User: The target is a peptidoglycan endopeptidase from Xanthomonadaceae.

Target sequence: MTNPIEKARALIGVPWCHQGRNPEIGIDCAGLLILAFDVQSPTPSYGRNPCRGLLEATMEGLLGAPLEEGAEMRPGDAVAVAYGGPIRHCGLIADDIHGGLSLIHTDSILGRVTEHPLDEKWLRRIRRIYRRGAR

Starting minibinder: GKEEIKKAIKELKELAKDLKENPENYSWYDVMQLHYDIEFDYVGPFILVPGDFLSAHDKIVDESKNALEFLIKFVEYVIKELEELL

This is the structural model for those sequences.
Amino acid sequence: MTNPIEKARALIGVPWCHQGRNPEIGIDCAGLLILAFDVQSPTPSYGRNPCRGLLEATMEGLLGAPLEEGAEMRPGDAVAVAYGGPIRHCGLIADDIHGGLSLIHTDSILGRVTEHPLDEKWLRRIRRIYRRGAR
Amino acid sequence: GKEEIKKAIKELKELAKDLKENPENYSWYDVMQLHYDIEFDYVGPFILVPGDFLSAHDKIVDESKNALEFLIKFVEYVIKELEELL
């Protein structure tokens, strides 16, 4: 059984690359999820900042419909993120070694796949939760 | 309101000055998290124009040679956008 957290952690440090799916060259935020969940994905058709529902559609294609509002977030969940506007980013939730949750993600600003604690500021940025297995 | 925008401009100008004068006080992690904080606290409440903002954001990323340079340019861009609302 594939553990998406173990796969994502093996990618820490991989450079960011727009629409990237090859960890030897670089990956983007959706590419991280595709590799972590070991899922097939169609050819990318989004811009560097996927908005207007494109990222949600991609995540639904990978993992199914988002969980209902109020659902408890768990290690192994994928999340859609917004920074005060539309959803334009995503990442994977993991168990932080100091307790609580962490976020594993990458974007053009980070420059590489990074893991950091999920603090209160980041909790406010999470807009959708997706869980493999449609459960 | 305009008073909240003026306060935001003052805070961002002080941050930009400190980033330039005391870069050694900011780790890479600090710089990255400040970027997300600025977008959430200053852009979201006042400026949200997705097409123009995202184009400017991407251009600044491409033109910057490191995270600190990006953050300084990004803060200066946000200041200019806020000033246009006055």
């Amino acid at each position: 059984m594939t553990n998406p957290i173990e796969k994502a952690r093996a990618l820490i440090g991989v450079p960011w690359c727009h629409q990237g799916r090859n960890p030897e060259i670089g990956i983007d935020c959706a590419g991280l999820l595709i590799l972590a969940f070991d899922v097939q994905s169609p050819t990318p058709s989004y811009g560097r900042n996927p908005c207007r529902g494109l990222l949600e559609a991609t995540m639904e294609g990978l993992l199914g419909a988002p969980l209902e509002e109020g659902a408890e977030m768990r290690p192994g969940d994928a999340v859609a993120v917004a920074y005060g506007g539309p959803i334009r980013h995503c990442g994977l939730i993991a168990d932080d070694i100091h307790g609580g949750l962490s976020l594993i993600h990458t974007d053009s600003i980070l420059g590489r796949v990074t893991e950091h604690p999920l603090d209160e500021k980041w909790l406010r940025r999470i807009r959708r939760i997706y869980r493999r297995g449609a459960r | 309101g305009k008073e909240e925008i003026k306060k935001a401009i003052k805070e961002l100008k002080e941050l930009a000055k400190d980033l330039k004068e005391n870069p050694e006080n900011y780790s890479w992690y600090d710089v990255m998290q400040l970027h997300y904080d600025i977008e959430f606290d200053y852009v979201g409440p006042f400026i949200l124009v997705p097409g123009d903002f995202l184009s400017a954001h991407d251009k600044i990323v491409d033109e910057s040679k490191n995270a600190l340079e990006f953050l300084i340019k990004f803060v200066e861009y946000v200041i200019k956008e806020l000033e246009e609302l006055l």

Reply: None of these binders has been made or tested; their structures and binding effects are predictions.

User: Claim: the Glu39Tyr/Gly44Thr design and the starting binder bind about equally. True or false?

Reply: False; predicted binding is far worse. In the start, Glu39 on helix 2 rests against target Tyr83 and forms a salt bridge with Arg88, while the binder's loop residue Gly44 grazes target Gly84. The mutant cannot be placed reliably on the target. Losing the charge pair may matter, but either mutation could be responsible.

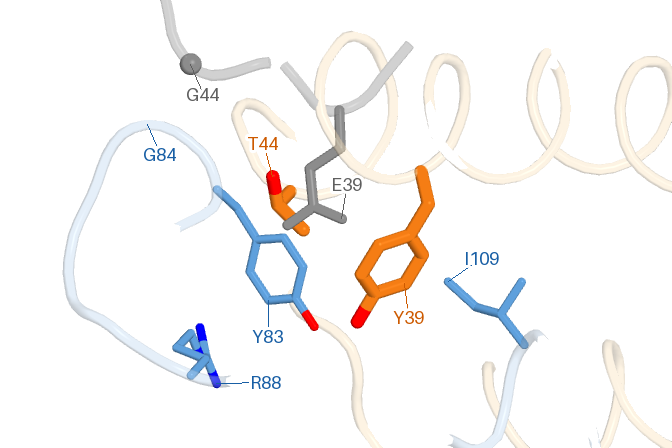
Glu39Tyr/Gly44Thr near target Tyr83, Gly84 and Arg88, with old side chains gray, new ones orange and target residues blue. Here and below, any dashes link polar atoms that lie close in one sampled model; a bond that most other predictions lack is treated as absent in the text.

User: Is His35Leu something I'd regret ordering?

Reply: Probably; modelled binding gets far worse. His35 on helix 2 lies against target Ile109, and with leucine no dependable complex emerges. Despite that hydrophobic neighbor, histidine's shape or polarity seems to matter.

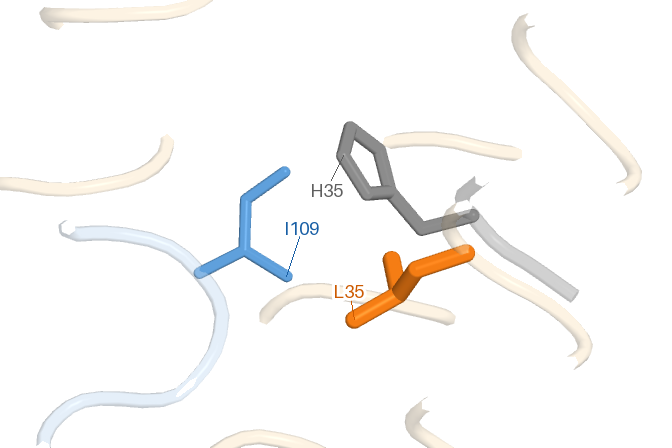
His35Leu beside target Ile109.

User: Rate Phe40Asp as a change to binding.

Reply: Beneficial by prediction, so it becomes the current lead. Phe40 on helix 2 contacts target Tyr83, Gly84, Arg124 and Arg125. Aspartate keeps Tyr83, hydrogen-bonds to the Gly84 backbone and forms a salt bridge with Arg125. A small acid probably suits this positively charged patch better than an aromatic ring.

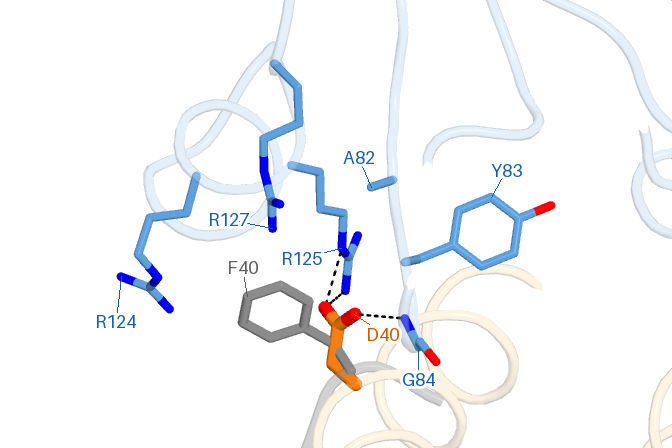
Phe40Asp with target Tyr83, Gly84, Arg124 and Arg125.

User: Would Asp58Ala/Asp62Leu give me a better binder than I have now?

Reply: No, a far worse one is expected. On the current lead's helix 3, Asp58 touches target Arg48 and hydrogen-bonds to Asn49, while binder Asp62 pairs with the charge of Arg48. The nonpolar replacements can form neither bond, which may explain why no convincing binding arrangement appears.

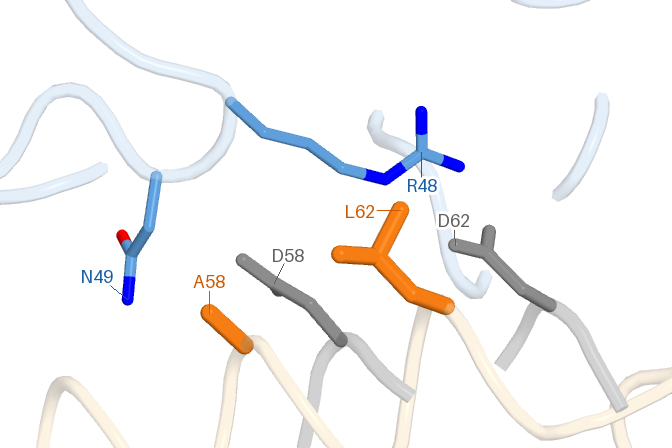
Asp58Ala/Asp62Leu with target Arg48 and Asn49.

User: True or false: Leu54Ser/Asp58Leu binds about as well as the current lead.

Reply: True, as modelled, and the current lead stays. On helix 3, Ser54 gives up leucine's contacts with target Asn49 and Arg88. Binder Leu58 trades target Arg48 and Asn49 for Trp16, and binder Asp62 loses its salt bridge. The new hydrophobic contact may offset those losses.

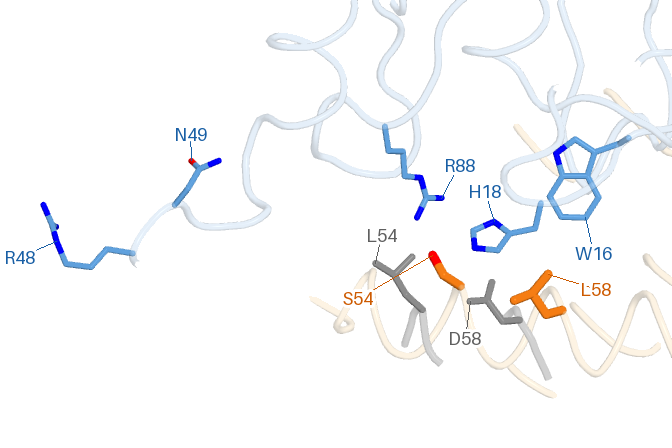
Leu54Ser/Asp58Leu with target Trp16, Arg48, Asn49 and Arg88.

User: Would I regret ordering Met32Phe/Asp40Ile?

Reply: Probably; computed binding drops sharply, with no trustworthy placement. Met32 on helix 2 sits against target Ile109 and Leu110, where a rigid ring may be too bulky. Isoleucine also cannot reproduce binder Asp40's bonds to target Gly84 and Arg125. The two effects cannot be separated here.

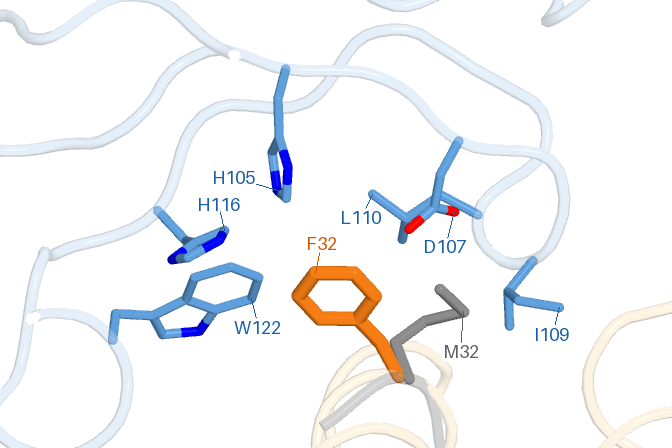
Met32Phe among target Asp107, Ile109, Leu110 and His116.

User: How would you rate Asp40Ala/Val61Ala?

Reply: Harmful, the prediction says. Binder Ala40 only brushes target Tyr83 and Arg125, losing aspartate's polar bonds. On helix 3, Ala61 loses valine's contact with target Ile109 and scarcely reaches Arg48 and Ser108. Binder Tyr36 gains packing against target Asp107 and Ile109, apparently too little to compensate.

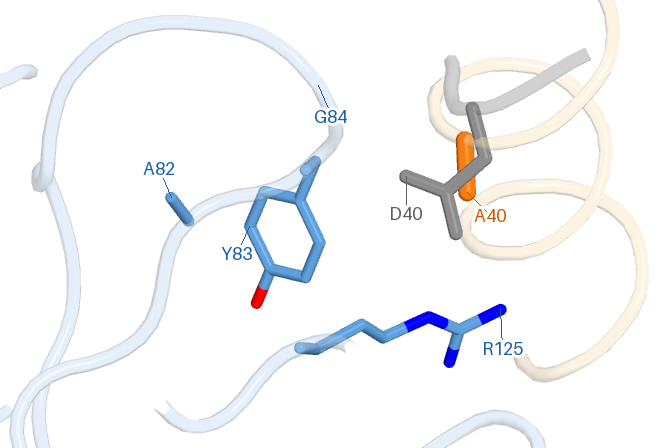
Asp40Ala with target Tyr83, Gly84 and Arg125.

User: Would ordering Leu54Tyr give me a better binder?

Reply: No, an equivalent one is predicted, so it is not kept. Tyrosine meets the same target residues as leucine, Asn49 and Arg88, and binder Val61 picks up target Ser108. The larger ring seems to add little.

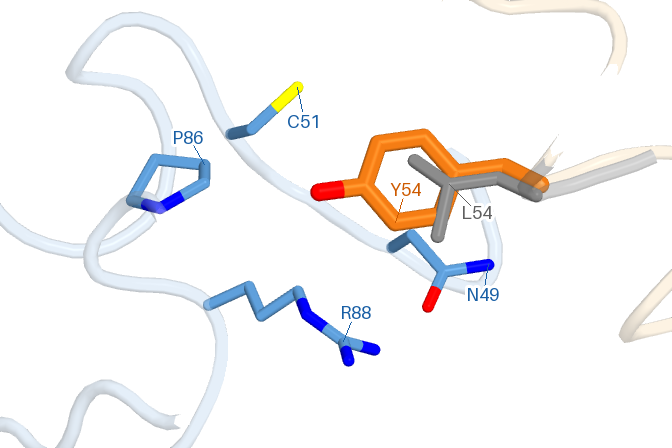
Leu54Tyr with target Asn49 and Arg88.

User: Claim: Pro50Asp/Val61His and the current lead bind about equally. True or false?

Reply: False; this design is predicted to bind better and becomes the current lead. Where valine touches target Ile109, His61 sits against target Trp16 and Ser108 and hydrogen-bonds to Arg48, although binder His57 loses its contact with Ile109. Binder loop position 50 has no lasting target contact before or after. That points toward histidine's reach and polarity, but a loop effect remains possible.

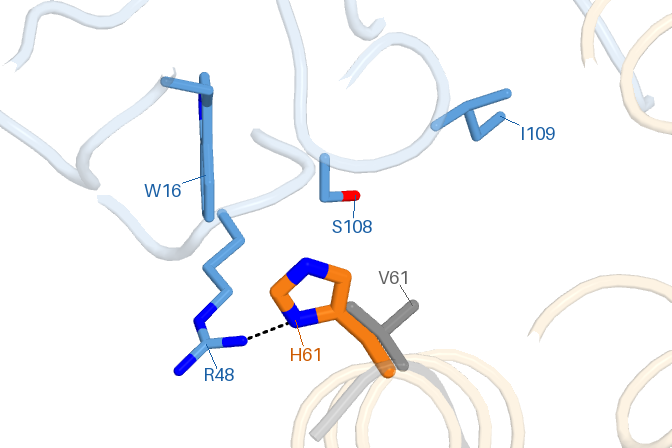
Val61His with target Trp16, Arg48, Ser108 and Ile109.

User: Is Asp40Tyr a mutation I'd regret?

Reply: Probably; expected binding is far worse. Tyrosine lies against target Tyr83, Gly84, Arg124 and Arg125, just as phenylalanine does, without aspartate's hydrogen bond or salt bridge. This supports charge mattering more than bulk here.

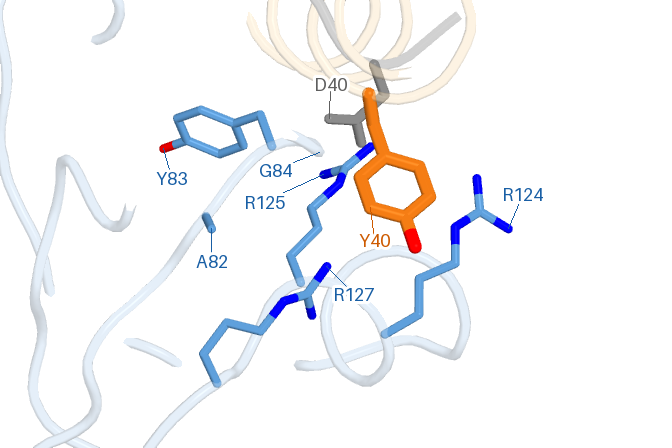
Asp40Tyr with target Tyr83, Gly84, Arg124 and Arg125.

User: Rate Asp37Glu for binding.

Reply: Most likely harmful, as computed. Asp37 on helix 2 forms salt bridges with target Lys121 and Arg125; glutamate keeps only Lys121. Binder Asp40 also loses target Tyr83, though binder Asp58 gains a salt bridge to target Arg48. The extra methylene probably moves the charge out of position for Arg125.

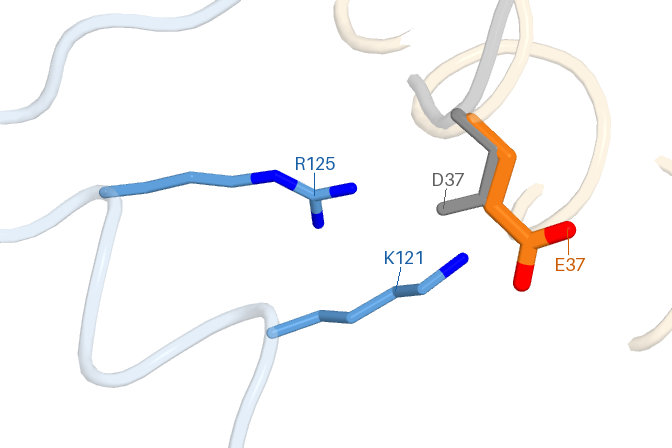
Asp37Glu with target Lys121 and Arg125.

User: Would Met32Leu improve on what I have now?

Reply: Yes, it models as a better binder and becomes the current lead. Methionine by this stage touches target Leu110 and His116; leucine keeps both and adds Asp107. Its branched, less flexible side chain may fit more snugly.

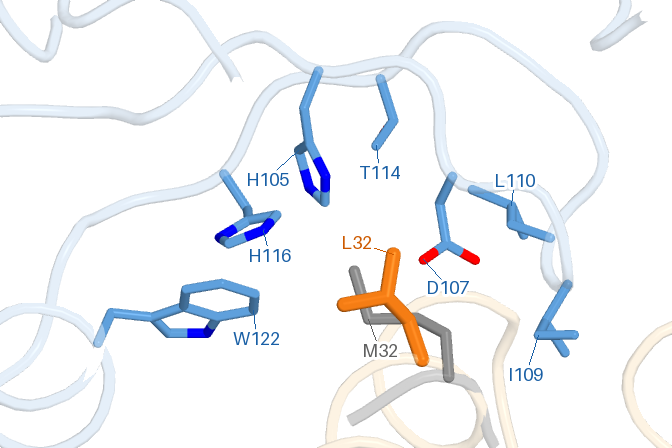
Met32Leu with target Asp107, Leu110 and His116.

User: True or false: Gln33Ser/Glu39Ile binds about as well as the current lead.

Reply: False; predicted binding is far worse. On helix 2, Ser33 loses glutamine's hydrogen bond and packing with target Trp122, while binder Ile39 keeps target Tyr83 but cannot pair with Arg88. Other contacts shift, with binder Tyr29 and Leu32 taking up Trp122 and binder Tyr36 losing its packing against target Asp107. The lost polar bonds are a plausible cause, though neither mutation is isolated.

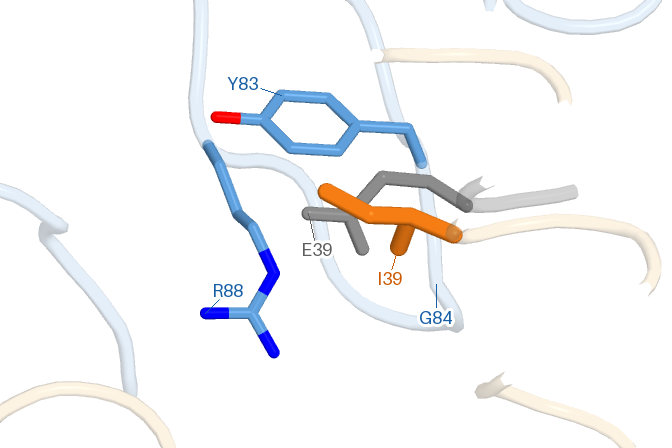
Glu39Ile with target Tyr83, Gly84 and Arg88.

User: Binding-wise, would I regret Trp28Pro?

Reply: Not really; modelled binding is about unchanged, and the current lead stays. Trp28 rests on target Leu110 and Thr114, whereas proline only skims Leu110 and Arg112. The large ring apparently contributes little, and proline may be tolerated this early in helix 2.

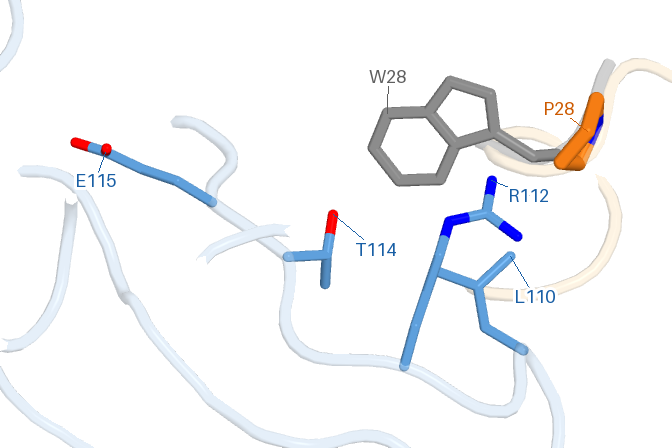
Trp28Pro with target Leu110, Arg112 and Thr114.

User: How does Phe53Leu rate?

Reply: Neutral by prediction, so it is not carried forward. Phe53 on helix 3 hardly reaches target Arg88, and leucine makes no consistent contact, suggesting a peripheral position. Binder His57 regains target Ile109 without evident benefit.

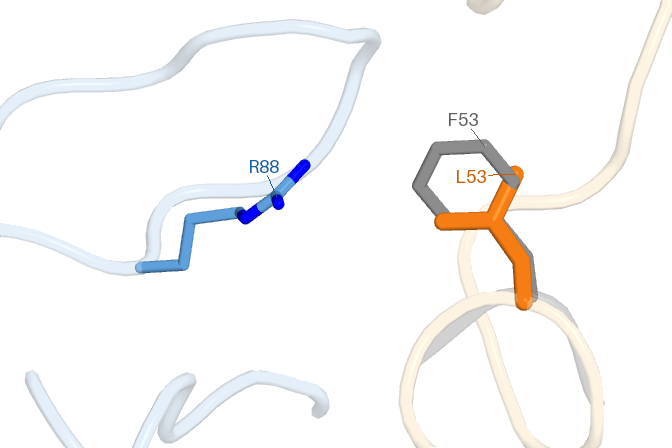
Phe53Leu near target Arg88.

User: Would ordering Trp28Asp/His61Gln give me a better binder?

Reply: Yes, a better one is predicted, and it becomes the current lead. Binder Asp28 keeps target Leu110 and trades Thr114 for a salt bridge with Arg112. Like histidine in the previous lead, binder Gln61 touches target Trp16 and Ile109 and hydrogen-bonds to Arg48 and the Ser108 backbone. Elsewhere, binder His57 gains target Ile109, while binder Leu32 and Val49 lose target His116 and Arg88, respectively. The new charge pair is a plausible explanation, but either mutation may contribute.

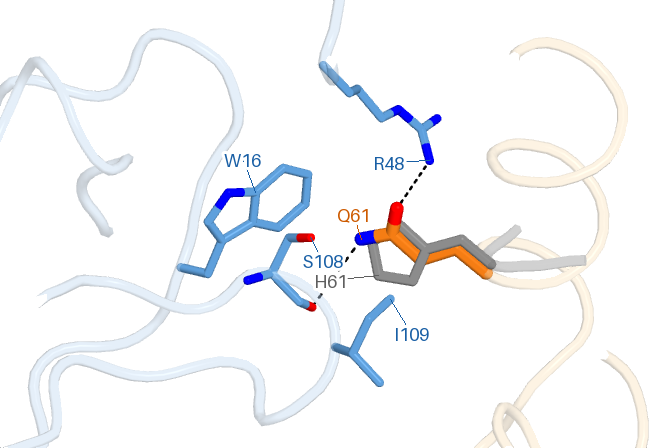
His61Gln with target Trp16, Arg48, Ser108 and Ile109.

User: Which design is best overall?

Reply: That last one, predicted to bind far better than the start. It carries Trp28Asp/Met32Leu/Phe40Asp/Pro50Asp/Val61Gln.

Final sequence: GKEEIKKAIKELKELAKDLKENPENYSDYDVLQLHYDIEDDYVGPFILVDGDFLSAHDKIQDESKNALEFLIKFVEYVIKELEELL

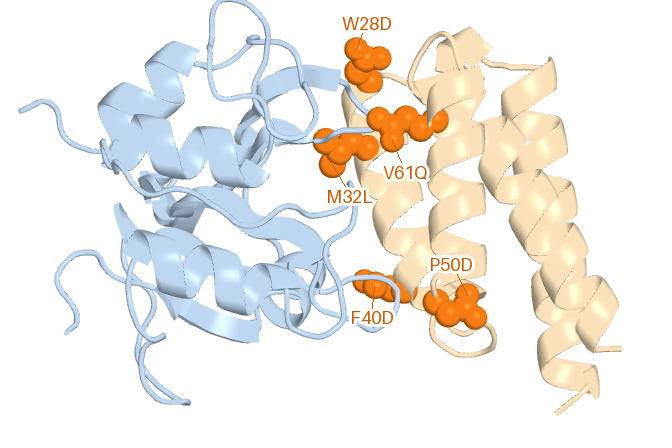
The final complex, with the target pale blue, the binder pale orange and side chains that differ from the start as orange spheres.

User: What does this target want from a binder?

Reply: The predictions favor acids on helix 2 facing the target's positive charges, most clearly Asp40 at target Arg125 and Asp37 at target Lys121 and Arg125. Paired mutations also suggest Glu39 for target Arg88, Asp28 for target Arg112 and Gln33 for target Trp122. Between these, the favored binder has Leu32 against target Leu110 and retains His35 and Tyr36, though Tyr36 is never varied.

On helix 3, the models favor a hydrogen-bonding side chain such as Gln61 reaching target Arg48 and Ser108, while binder positions 53 and 54 appear tolerant. They disfavor aromatics at binder position 40, a longer acid at 37, leucine at 35, and making 58 and 62 nonpolar together.